The starting design is a 73-residue minibinder modelled against bis(5'-nucleosyl)-tetraphosphatase [asymmetrical] from Parachlamydiaceae. Structures and outcomes alike are computed, with every judgement of binding drawn from how a predicted interface is rated rather than from measurement.

Target sequence: MTDSTQLDLSYGVIPLQKKDGEWHVFLIQMLAGYWSFPKGHPDKGETDIQAAKRELFEETGLSISQILFPQPLEEHYEFQRSGWRIRKSVYYFVAEVTGQVALQPTEIQNGKWVLLSEAIQHVTFPEGKALCRQIIQLLSQR

Starting binder sequence: RQMPLSDLLDEVRRTLRELVAAGPGSDTGRAARAALAELERIAETQTEIEIRKTAYAILVRFFGPDALYPFMD

The binder's third helix lays I49, R52, K53 and Y56 against the target loop bearing L31 and A32. Its fourth helix and tail bring Y69, P70 and M72 to an aromatic patch formed by target Y34, Y77, F79 and F125. The terminal D73 reaches target S10, H41 and K88, while at the other end R1 pairs with target D43 and Q2 hydrogen-bonds to the backbone of target T106. Each round makes replacements in the current lead, the best design up to that point.

In round 1, P70K yields a binder predicted to grip the target far less firmly than the current lead. P70, in the fourth helix, rests against target F79, and with lysine there no reliable bound arrangement emerges. A compact, rigid ring may suit this aromatic neighbour better than a flexible, charged chain.

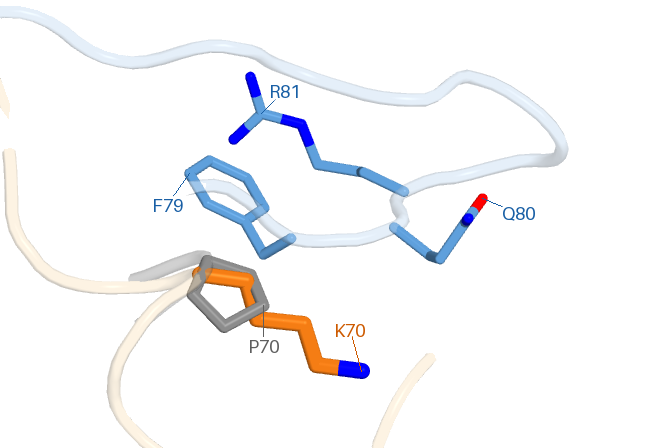
P70K beside target F79, Q80 and R81, with the old side chain in gray, the new one in orange and target residues in blue. In every panel, a dashed line is a polar contact in that particular model; the text counts only contacts that most of the models share.

In round 2, the Y69R variant wins on predicted affinity against the current lead. The tyrosine lies against target Y77, F79 and F125 and hydrogen-bonds to target E127. Arginine keeps all three aromatic contacts and turns the hydrogen bond into a salt bridge. Its long stem and flat, charged tip probably suit an aromatic surface with an acid at its edge. R69 is carried forward.

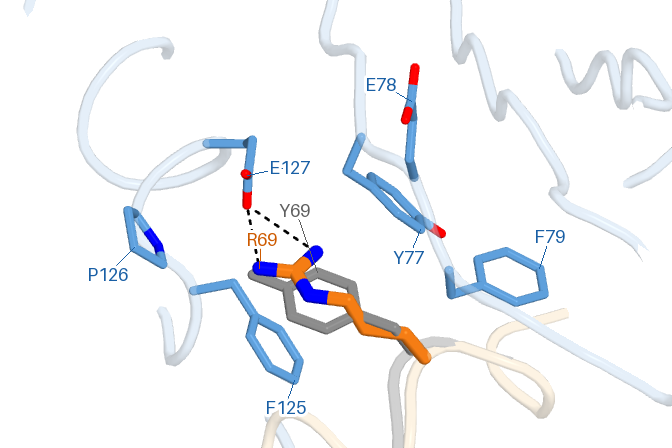
Y69R with target Y77, F79, F125 and E127.

The R52K/R69L variant of round 3 is expected to bind much less avidly than the current lead. The model cannot place it with confidence. Leucine cannot form the salt bridge that R69 makes with target E127, a plausible cause, but lysine simultaneously replaces R52, which grazes target L31 from the third helix. The two effects cannot be separated.

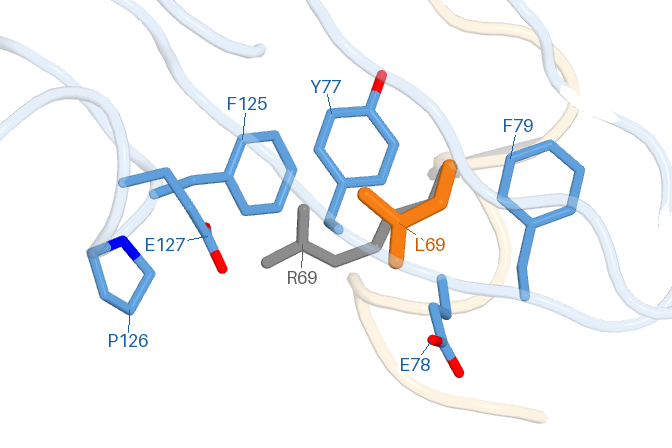
R69L with target Y77, F79, F125 and E127.

Predicted affinity after R52D, in round 4, is sharply reduced. No dependable pose remains, although R52 only brushes target L31 in the current lead. So light a contact does not explain so large a loss. A short acid may sit poorly beside the leucine, or may unsettle the binder's own helix.

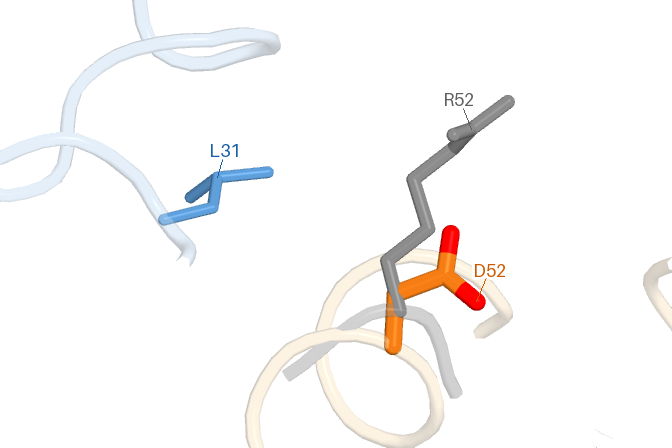
R52D next to target L31.

In round 5, R1A/P65I gives a binder modelled to hold the target more firmly than the current lead. At the N-terminus, a glancing contact between R1 and target E55 gives way to an equally faint one between A1 and target E107. In the fourth helix, P65 touches target F125, whereas I65 covers both F125 and T124. The broader nonpolar contact is an appealing explanation, but neither replacement is tested alone. Both enter the lead.

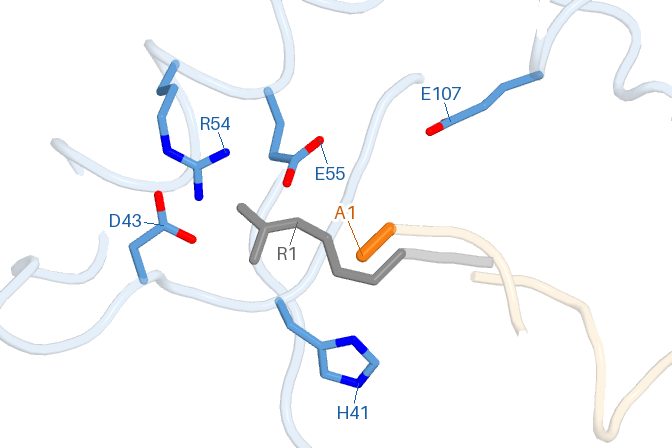
R1A with target D43, E55 and E107.

Against the current lead, the I49F/F71K variant of round 6 loses heavily on predicted affinity. I49 normally sits against target L31 and T106, and F71, in the fourth helix, just reaches target Y34. The variant has no convincing docked position. Phenylalanine may be too bulky for the first site, or lysine may remove useful hydrophobic support at the second.

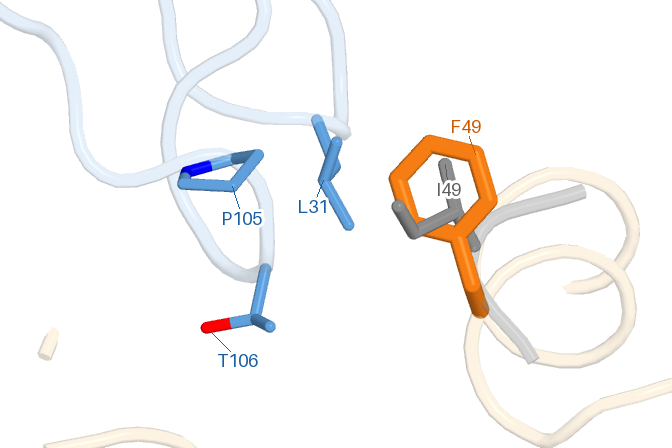
I49F with target L31, P105 and T106.

The Y56W/L68V variant of round 7 is likely to bind far less avidly than the current lead. Locally, little seems amiss: W56 meets target L31 and A32 as the tyrosine does, and V68 keeps target A32 while adding Y34, which binder I65 now also touches. However, I49 leaves target L31, and R69 leaves target Y77 and F79. The altered side-chain sizes appear to shift the binder, trading established contacts for less useful ones.

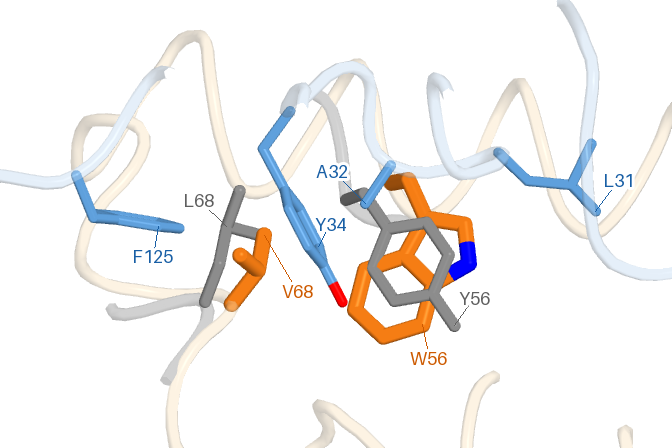
Y56W/L68V with target L31, A32, Y34 and F125.

Computed affinity falls after R52Q/I65V in round 8. R52, which lies against target L31 in the current lead, becomes a glutamine that only skims L31 and T106. V65, one carbon smaller than isoleucine, keeps target F125 but no longer reaches T124. Both sites are more thinly covered, and either could account for the decline.

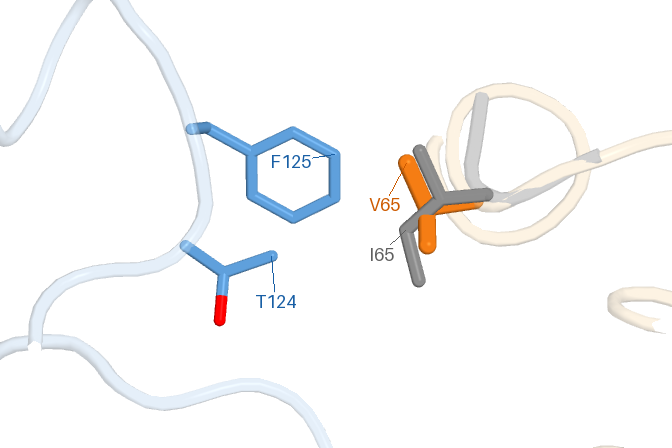
I65V beside target T124 and F125.

In round 9, M72L produces a binder predicted to grip less firmly than the current lead. Like methionine, leucine at this tail position contacts target Y34 and F125 and makes a backbone hydrogen bond to target K39. It even adds target Y77, yet the neighbouring D73 loses its salt bridge to K39. The unbranched, pliable methionine may fit among the rings in a way that seats the tail better.

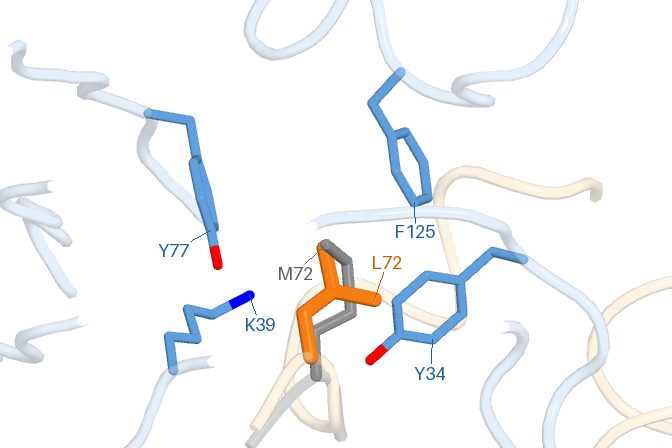
M72L with target Y34, K39, Y77 and F125.

In round 10, the R52K/M72Q variant falls far behind the current lead on predicted affinity. K52 preserves the contact with target L31. Q72 keeps target Y34 and hydrogen-bonds to Y77, but gives up F125 and the backbone bond to K39, and binder Q2 loses its bond to target T106. A polar amide seems a poor substitute for methionine among aromatic rings, though the lysine may share responsibility.

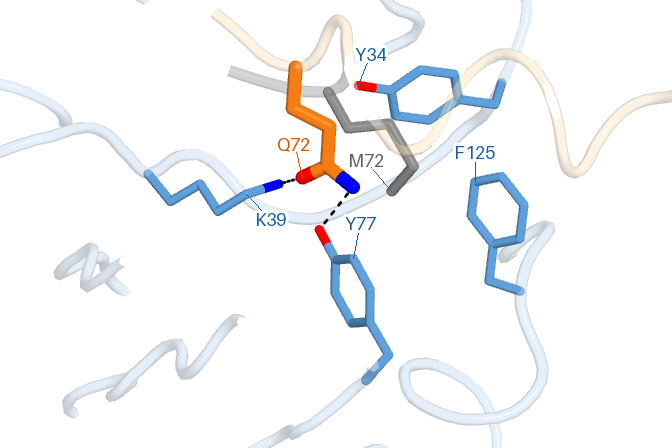
M72Q with target Y34, K39, Y77 and F125.

The R69V variant of round 11 is expected to bind much less avidly than the current lead. Valine still touches target Y77, F79 and F125, but cannot pair with E127. Binder M72 gains target Y77, while D73 loses its salt bridge to target K39. Since tyrosine and arginine both engage E127, this single replacement suggests that nonpolar contact is not enough at position 69 without reach and a polar tip.

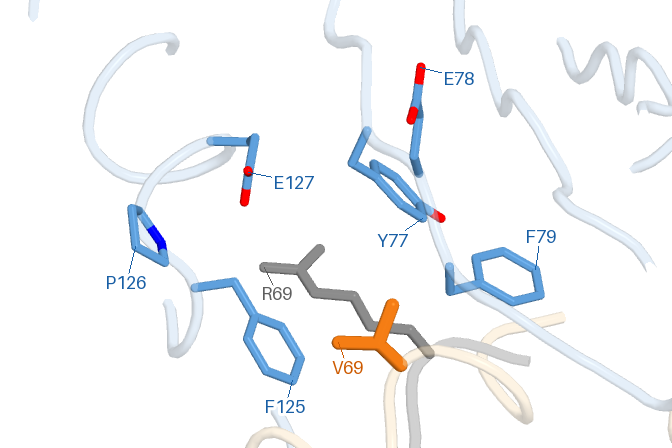
R69V with target Y77, F79, F125 and E127.

Predicted affinity after Q2N/D73L, in round 12, is essentially unchanged, and the current lead stays. N2 retains the bond to the target T106 backbone but loses contact with E107, to which the backbone of binder A1 now bonds. L73 still touches target H41 and makes a backbone bond to K39, but gives up the aspartate's hydrogen bonds to S10 and H41 and its salt bridges to K39 and K88. It also removes a negative charge from beside target D8. That relief may offset the losses, suggesting that the aspartate contributes less than its many contacts imply.

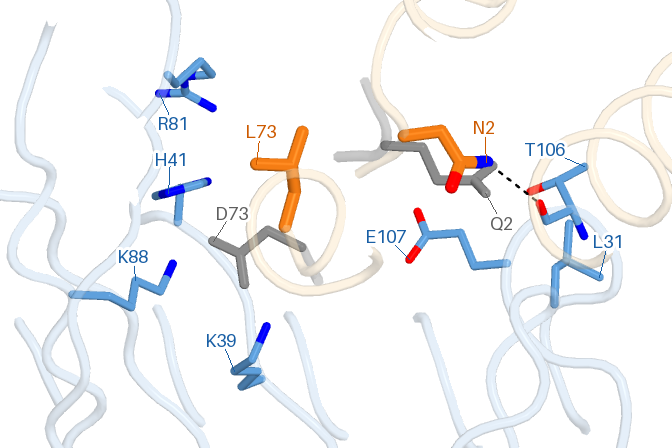
Q2N/D73L with target K39, H41, K88, T106 and E107.

In round 13, I49Y yields a binder with a weaker modelled grip than the current lead. Isoleucine spans target L31 and T106, whereas tyrosine keeps only L31, and K53, one helical turn along, loses target Q109. Together with the earlier phenylalanine variant, this suggests that a branched aliphatic side chain fits here better than an aromatic ring.

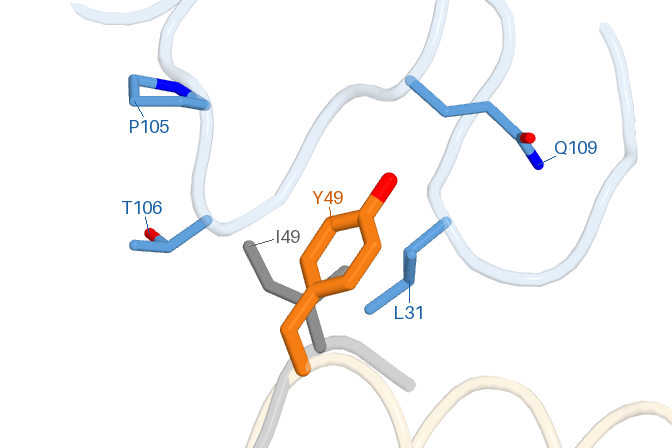
I49Y with target L31, T106 and Q109.

Against the current lead, the T15L/D73K variant of round 14 comes out ahead on predicted affinity. Position 15, in the first helix, makes no sustained target contact as either residue. K73 abandons the aspartate's salt bridges to target K39 and K88 and forms new ones with target E55, E59 and E107. It also lies against target G40 and bonds through its backbone to S10 and K88, although binder M72 loses its backbone bond to K39. Reaching this acidic cluster while easing repulsion from target D8 probably explains the gain, but an indirect effect of L15 cannot be excluded. Both replacements are kept.

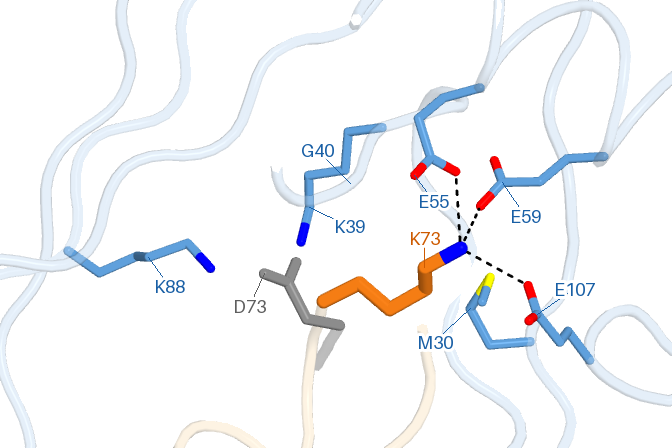
D73K with target K39, G40, E55, E59, K88 and E107.

The D66V/M72W variant of round 15 is likely to bind far less avidly than the current lead. Its position on the target is left uncertain. D66, in the fourth helix, has only marginal contact with target F125, while M72 fits against Y34 and F125. Tryptophan may overfill that space, though the valine could also disturb the helix.

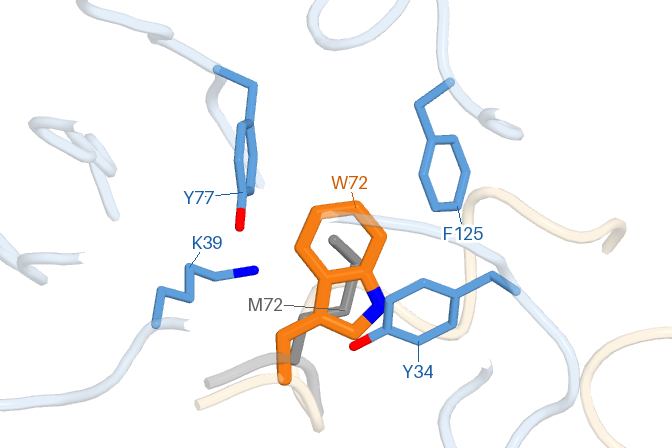
M72W with target Y34, K39, Y77 and F125.

Computed affinity drops steeply after Y56V/R69M in round 16. Again no trustworthy pose is found. Valine offers much less surface than Y56 presents to target L31 and A32, and methionine, though long, lacks the charge with which R69 engages target E127. The result agrees with the other nonpolar replacements at position 69, but does not isolate that site.

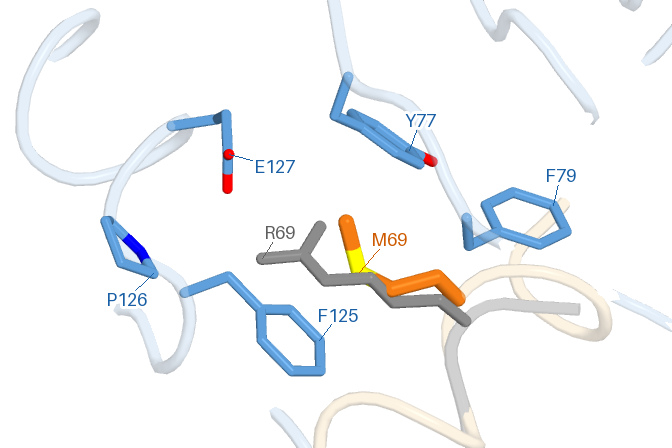
R69M with target Y77, F79, F125 and E127.

In round 17, P70R/K73N gives a binder predicted to hold the target much less firmly than the current lead. R70 keeps target F79 and adds hydrogen bonds to Q80 and R81, while binder L68 and M72 gain target Y34 and Y77, respectively. However, R69 loses target F79. N73 makes backbone bonds to target S10, K39 and K88 and a hydrogen bond to E107, but none of the lysine's salt bridges. The added contacts evidently do not compensate, and both the lost charge and the lost proline may matter.

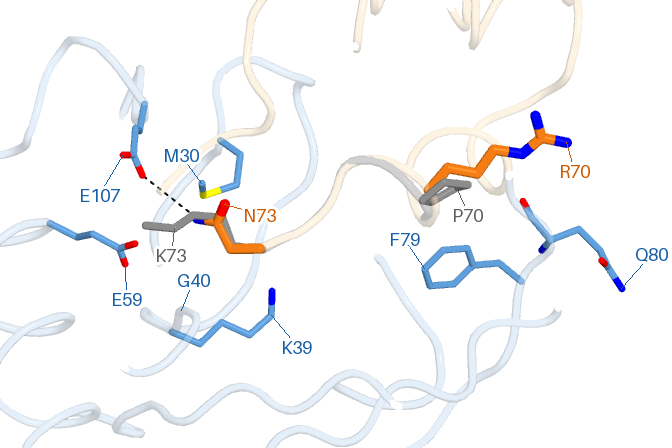
P70R/K73N with target E59, F79, Q80 and E107.

The best design overall is that of round 14, carrying R1A/T15L/P65I/Y69R/D73K. Its interface is modelled with confidence, and its predicted binding is far better than that of the starting design.

Final binder sequence: AQMPLSDLLDEVRRLLRELVAAGPGSDTGRAARAALAELERIAETQTEIEIRKTAYAILVRFFGIDALRPFMK

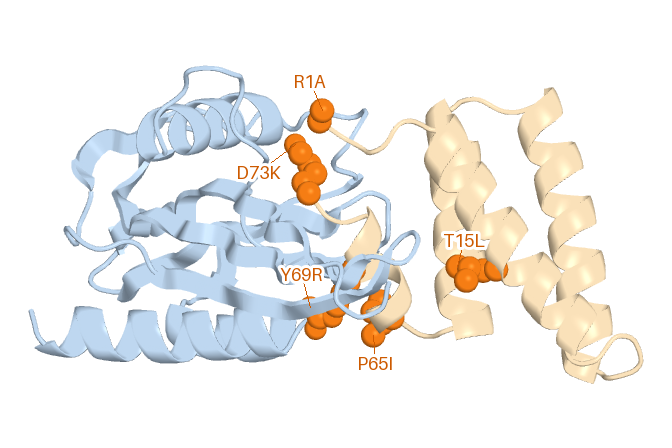
The whole final complex, with the target in pale blue, the binder in pale orange and side chains that differ from the start as orange spheres.

For this target, the predictions favor close nonpolar packing combined with long, positive side chains that reach its acids. The clearest case is arginine at binder position 69, lying across target Y77, F79 and F125 and pairing with E127. Lysine at 73, directed at target E55, E59 and E107, is also favored, as is isoleucine at 65 against target F125, though each arrives with a second replacement. The aromatic patch is best served by proline at 70 and methionine at 72. Around target L31, A32 and T106, the favored design retains I49, R52, K53, Y56 and L68, with Q2 bonding to the T106 backbone.

The predictions argue against nonpolar residues at 69, long basic ones at 70, aromatic rings at 49, aspartate at 52, and branched, polar or bulky substitutes for M72, although several of these are seen only in pairs. They also give little reason to add a contact when doing so displaces an established one elsewhere.